User: The target is bacterial ribosome silencing factor: MTDLSLQPYIDSIVSLLDEKKVEDIRTYFVAETSWMTDYVIVSTIKNSVHAKSVLVQLEQFFHKMDKSDVVYSHPRVTGDPNSGWIILDANSVVVHCLDDDSRNFYNIDALFEKQGNVHYF

The starting binder is a nanobody, numbered sequentially along its chain: QVQLVESGGGLVQAGGSLRLSCAASGFTSSNYSLHWYRQAPGKEREWVAAINVEYGVTHYADSVKGRFTISRDNAKNTVYLQMNSLKPEDTAVYYCNVIVINIYGLPSLYWGQGTQVTVSA

Folding the sequences together gives this model.
């Protein structure tokens, strides 16, 4: 079964973000410490207009994947383009888009860099 | 049980000072941020200031910069908002809002009940 590797899908998401000029795209593999999520992608958006454009593209990407028998549910979106932080939760993959201020403020990269074999409590 | 308790509101003359507190308990994660919002009668809720409790990074709305200071006491799990040079326009119910980020990078949001601040001319 091909669901043991999400790398082609992660590559597609990163390529989409890069094409939309999203910056500082970091991918974290968290499957060894998580039973719900395998990958977390963290990236930097420029402003609310940019965030809105990126959100539309990501929703279209995940919608297409949902129809292709890939094991994804319809992504759950948290936040909004005007807040400087959008999260797309597609179960096995979670995508964060933050503006510079929010990314530095929440410092979520440090969260994933610090995780070893951390179990969910 | 997650609990947020604001305190320190009251009546003060213009030019005066108040210190608000938000005591947070019941979280299993140390990675959280605390935001102060305010809402005057008949107006939309307005963001005021925020602190990432673990890293100490702070942000302020332009309307309060230089007058308000947010700080933390991690030993007491309490965040303070020191409000100086108060104006009648600062009159509002002040709410604390906590965002806890879990090991998967997903946020949970919690709101306090609010504390009244009244600034007389």
């Amino acid at each position: 079964m091909t669901d043991l590797s999400l790398q082609p899908y992660i590559d597609s998401i990163v390529s989409l973000l890069d094409e939309k000029k999203v910056e500082d795209i970091r991918t974290y593999f968290v499957a060894e410490t998580s039973w719900m999520t395998d990958y977390v992608i963290v990236s930097t958006i420029k402003n609310s207009v940019h965030a809105k454009s990126v959100l539309v593209q990501l929703e279209q990407f995940f919608h297409k994947m949902d129809k292709s028998d890939v094991v994804y549910s319809h992504p759950r979106v948290t936040g909004d383009p005007n807040s400087g932080w959008i999260i797309l939760d597609a179960n096995s993959v979670v995508v964060h888009c933050l503006d510079d201020d929010s990314r530095n403020f929440y410092n979520i990269d440090a969260l994933f860099e610090k995780q070893g074999n951390v179990h969910y409590f | 049980q997650v609990q947020l308790v604001e305190s320190g509101g009251g009546l003060v003359q213009a030019g005066g000072s108040l210190r608000l507190s938000c005591a947070a308990s019941g979280f299993t994660s140390s990675n959280y941020s605390l935001h102060w919002y305010r809402q005057a009668p008949g107006k939309e809720r307005e963001w005021v200031a925020a602190i990432n409790v673990e890293y100490g990074v702070t942000h302020y709305a332009d309307s309060v910069k230089g007058r308000f200071t947010i700080s933390r006491d991690n030993a007491k799990n309490t965040v303070y908002l020191q409000m100086n040079s108060l104006k009648p326009e600062d009159t509002a119910v002040y709410y604390c809002n906590v965002i806890v980020i879990n090991i998967y990078g997903l946020p949970s949001l919690y709101w306090g009940q609010g504390t009244q601040v009244t600034v007389s001319a």

All structures and binding effects here are computed, not measured. What does the binder change I103→L/P107→R/S108→E do?

Expert: Computed binding goes up, and this becomes the working design. In CDR3, R107 lies against target W85 and I87, as the proline did. Position 103 trades a backbone hydrogen bond to target Q115 for glancing contacts, and 108 has no steady partner before or after. Binder H35, I99 and I101 gain packing on target Y106, W85 and L111, respectively. That may explain the gain, but no single change can take the credit.

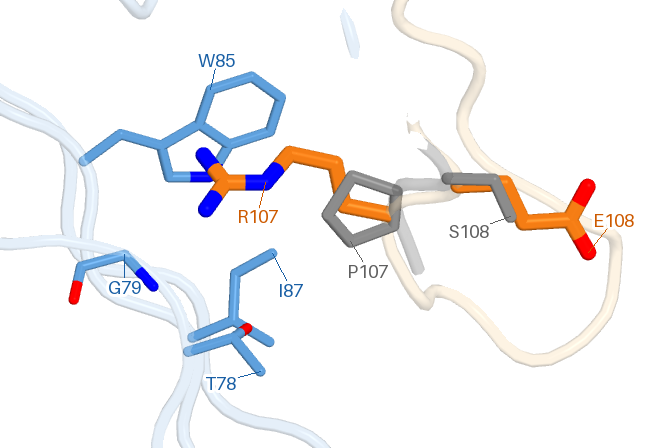
P107→R/S108→E near target T78, G79, W85 and I87, with old side chains gray, new ones orange and target residues blue. Each close-up shows one of several predicted models, with close polar atoms joined by dashes; the text follows the consensus of the predictions, so the two can differ.

User: What about Y55→M/Y104→M/G105→M?

Expert: This is a far poorer predicted binder, so the working design stays. Binder Y55 in CDR2 rested on target N107, while the backbones of Y104 and G105 hydrogen-bonded to target T37 and H96. The variant cannot be placed reliably. Replacing glycine might crowd a close backbone approach, but that is a guess.

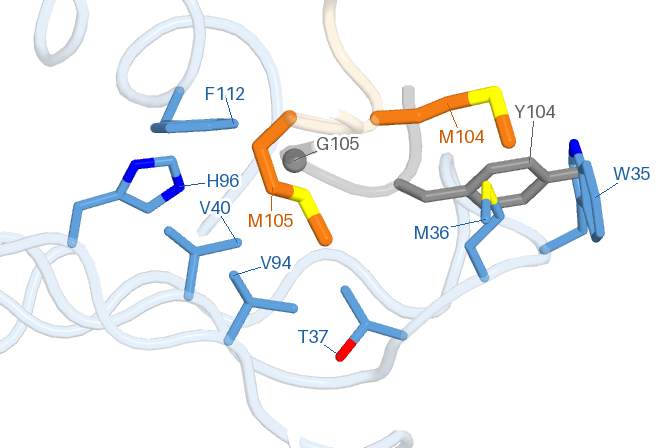
Y104→M/G105→M near target W35, M36, T37 and H96.

User: And H35→F/Y55→L/I99→Y?

Expert: Computed binding drops sharply, and the changes are discarded. Binder H35 in CDR1 hydrogen-bonded to target Y106, I99 in CDR3 packed against target W85 and Y106, and Y55 met target N107. Phenylalanine cannot make that hydrogen bond, and tyrosine may be too bulky at 99, though no dependable structure emerges to check either idea.

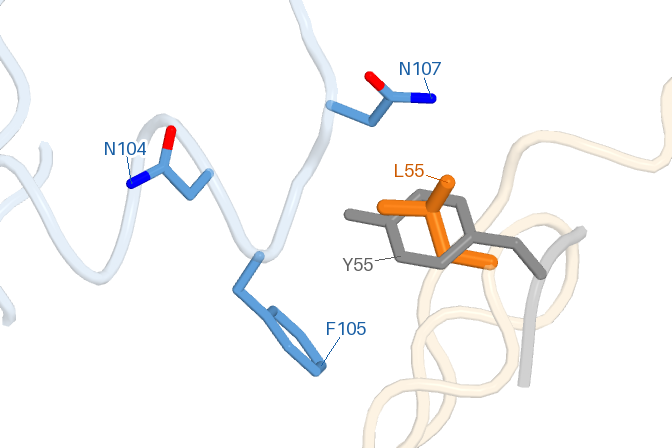
Y55→L beside target N104, F105 and N107.

User: How does S33→E/Y55→V/Y104→L fare?

Expert: It gives a much poorer predicted binder and is set aside. Binder S33 in CDR1 sat against target F105 and Y106, where a larger, charged glutamate plausibly fits badly. However, the tyrosines contacting target N107 and T37 are replaced too, and the new contacts are uncertain.

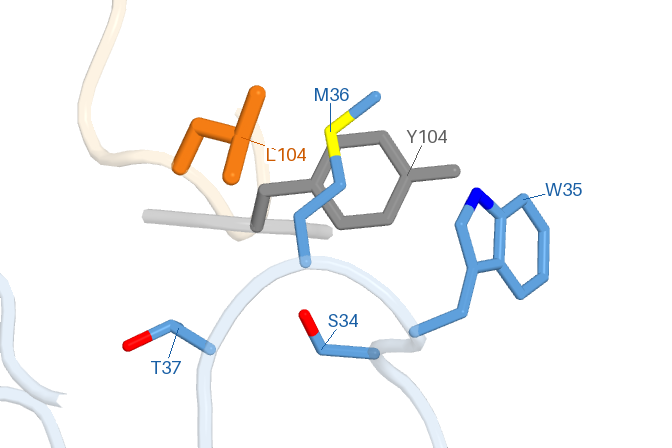
Y104→L beside target S34, W35, M36 and T37.

User: What happens with N102→R/L103→Y?

Expert: Computed binding goes far down, so neither is kept. In CDR3, N102 had no steady partner and L103 only brushed target T33, S34 and Q115. Those sparse contacts do not explain the loss, and the variant's placement is unclear.

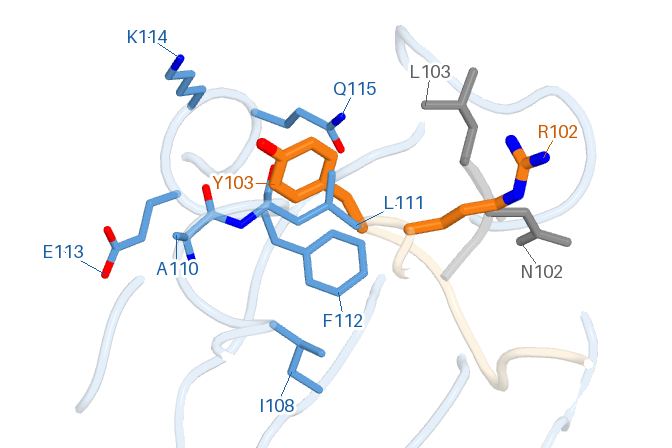
N102→R/L103→Y laid onto the earlier design's pose, near target L111, F112, K114 and Q115.

User: And V57→I?

Expert: Computed binding is essentially unchanged, and the working design keeps valine. Either side chain at this CDR2 position lies against target F105, so the extra carbon seems tolerated without adding much.

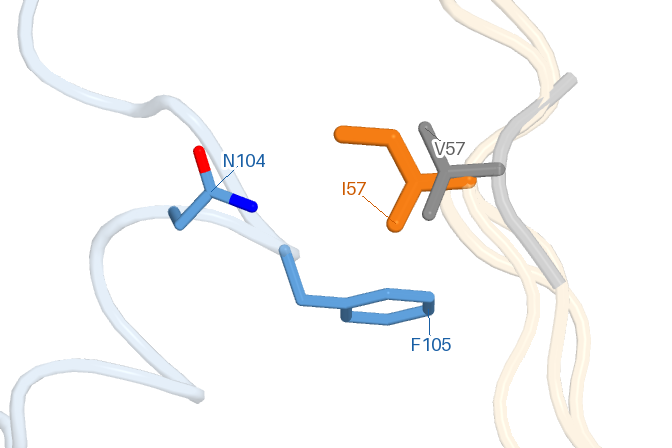
V57→I beside target N104 and F105.

User: What about N31→D/V57→I?

Expert: The pair makes a better predicted binder, and both enter the working design. Binder N31 in CDR1 only grazed target Y106, N107 and L111, whereas D31 packs against L111 and forms a salt bridge with target K114. Binder I57 still meets target F105. Since V57→I alone makes little difference, the aspartate and its charge pairing probably supply the gain.

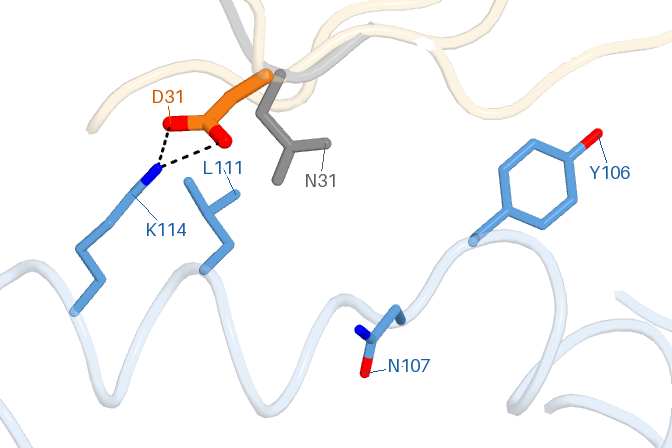
N31→D near target Y106, N107, L111 and K114.

User: What does S33→A do?

Expert: Computed binding goes down, so serine stays. Alanine still touches target F105 and Y106, but binder H35 loses its packing on Y106 while binder I99 picks some up. The serine hydroxyl may help arrange the side chains around that ring.

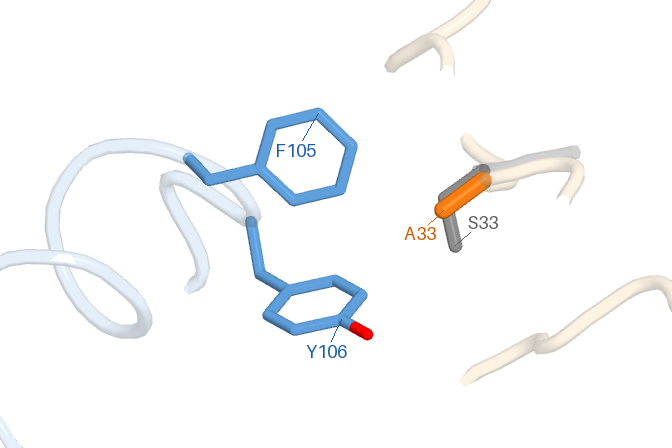
S33→A beside target F105 and Y106.

User: And S33→A/L106→R?

Expert: This is also a poorer predicted binder than the working design and is dropped. Binder L106 in CDR3 lay against target D89 and V94. Arginine gives up V94, forms a salt bridge with D89 and hydrogen-bonds to target T37 and the N91 backbone, but it also approaches the like-charged target R76. The packing shift seen with S33→A recurs, and the new polar contacts apparently fail to compensate.

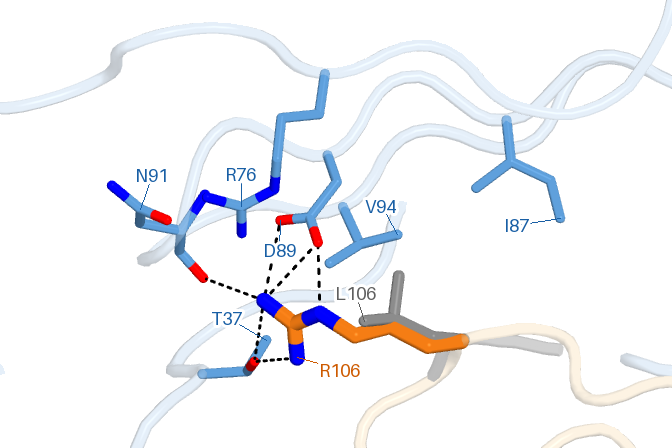
L106→R among target T37, R76, D89, N91 and V94.

User: How does the step L109→D turn out?

Expert: Computed binding rises, and D109 joins the working design. Neither residue at this CDR3 position steadily touches the target, so the effect looks indirect. Binder I99 gains packing on target Y106, I101 reaches target W35, and L103 forms a backbone-to-backbone hydrogen bond with target M36, while binder R107 leaves target I87. The loop may be settling into a better fit.

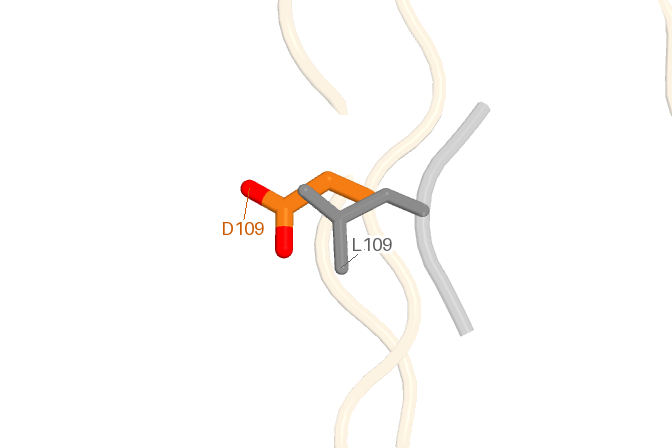
L109→D, with no target residue close enough to be drawn.

User: What about N52→R/I57→R?

Expert: Computed binding falls steeply, and both are rejected. These CDR2 residues packed against target F105, and N52 also hydrogen-bonded to the backbone of target F105 and Y106. Two long, positive side chains probably suit that snug site poorly, though there is no trustworthy model of the new arrangement.

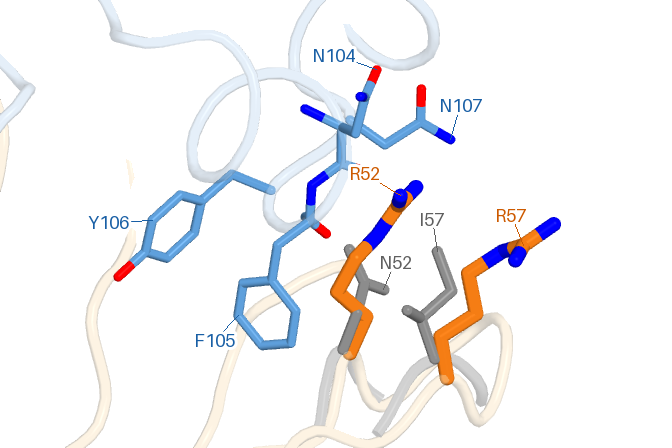
N52→R/I57→R laid onto the earlier design's pose, near target N104, F105, Y106 and N107.

User: And N102→T?

Expert: The result is a far poorer predicted binder, so asparagine remains. Binder N102 only skimmed target W35, and threonine skims target L111 and F112 instead. Its neighbors lose more: I101 leaves target W35, and both L103's backbone bond and Y104's packing with target M36 disappear, despite new contacts with target S34 and I87. The branched threonine may bend CDR3 into a less suitable shape.

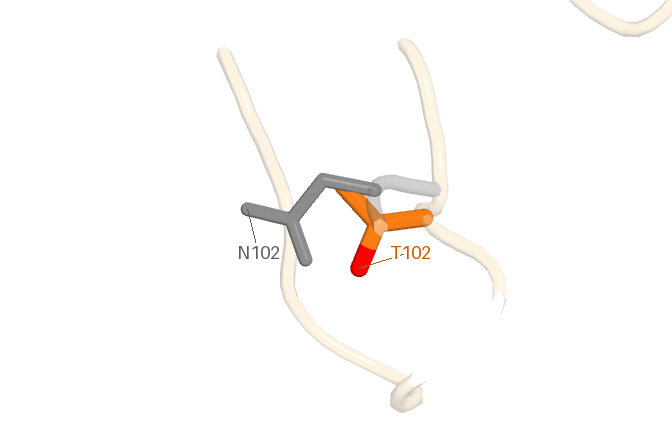
N102→T, with no target residue near enough to be shown.

User: What comes of S33→P/I99→D/L106→R?

Expert: Computed binding goes down heavily, leaving the working design as it is. Binder S33 and I99 covered target F105, Y106 and W85 between them, and L106 met target D89 and V94. Proline could strain CDR1, and aspartate would put a charge against aromatic rings, but without a reliable pose the cause remains open.

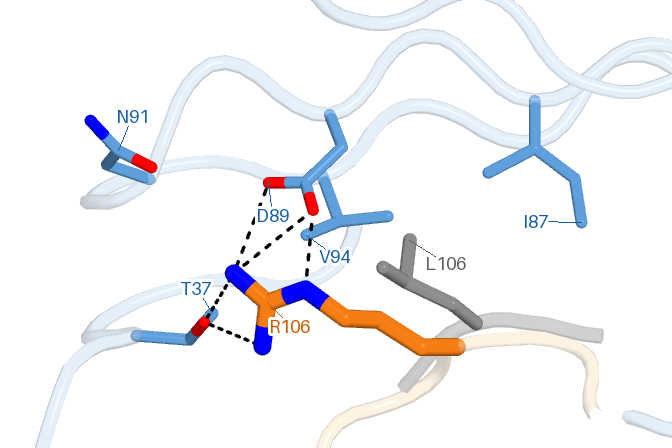
L106→R near target T37, I87, D89, N91 and V94.

User: And I99→R/L106→I?

Expert: It is a much poorer predicted binder and is not kept. The variant has no convincing placement. Both charged replacements at binder 99 accompany large losses, suggesting that target W85 and Y106 prefer a nonpolar partner. Neither is tried alone, however, and isoleucine at 106 may also fit differently against target D89 and V94.

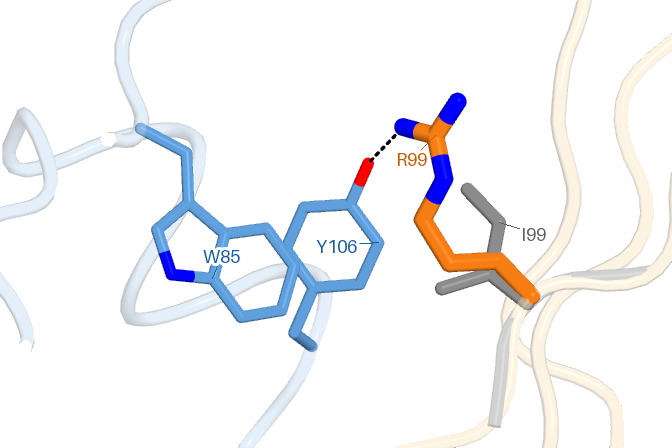
I99→R beside target W85 and Y106.

User: What about S33→K/Y55→N/Y104→N?

Expert: Computed binding declines greatly, and the changes are left out. Binder K33 keeps its aromatic neighbors and adds a hydrogen bond to the target Y106 backbone. Binder N104 still touches target M36 and hydrogen-bonds to S34, M36 and T37. Yet binder N55 only grazes target N107, N52 loses its bond to target Y106, and D31 and I101 lose packing on target L111 and W35. The added hydrogen bonds seem not to repay the disruption.

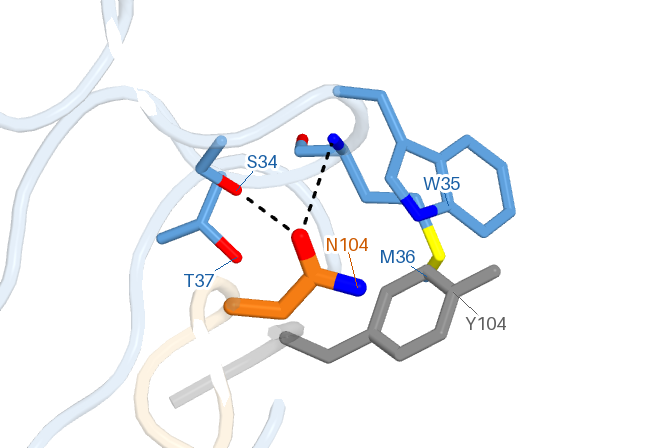
Y104→N beside target S34, W35, M36 and T37.

User: Which design is best overall, and what does this target want?

Expert: The best carries N31→D/V57→I/I103→L/P107→R/S108→E/L109→D and is a far better predicted binder than the start, with a confidently modelled interface.

Its sequence is: QVQLVESGGGLVQAGGSLRLSCAASGFTSSDYSLHWYRQAPGKEREWVAAINVEYGITHYADSVKGRFTISRDNAKNTVYLQMNSLKPEDTAVYYCNVIVINLYGLREDYWGQGTQVTVSA

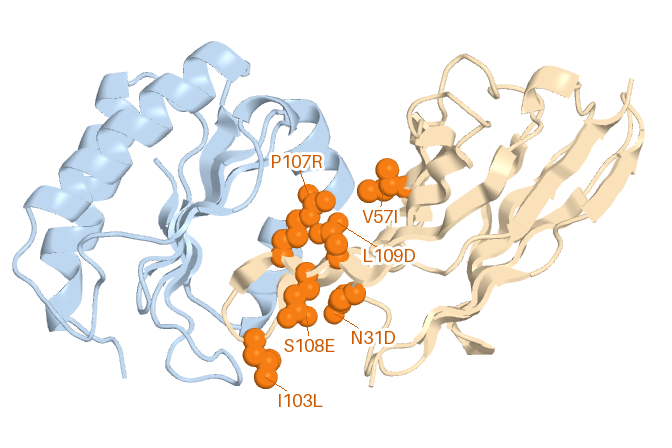
The whole final complex, with the target pale blue, the binder pale orange and side chains that differ from the start as orange spheres.

The predictions favor a close fit around target F105 and Y106, using small binder residues at 33 and 50, hydrogen-bonding H35 and N52, valine or isoleucine at 57, and the ring of H59. They favor nonpolar binder I99 and I101 over target W85 and its hydrophobic neighbors, leucine at 106 against target V94, and acidic D31 and E54 beside target K114. In CDR3, N102 and D109 appear to support a loop whose backbone bonds to target M36 and H96.

They disfavor alanine at binder 33 and threonine at 102. Less certainly, because these changes come only in combinations, they argue against charge at 33, 52, 57 or 99 and against replacing binder H35, Y55, Y104 or G105.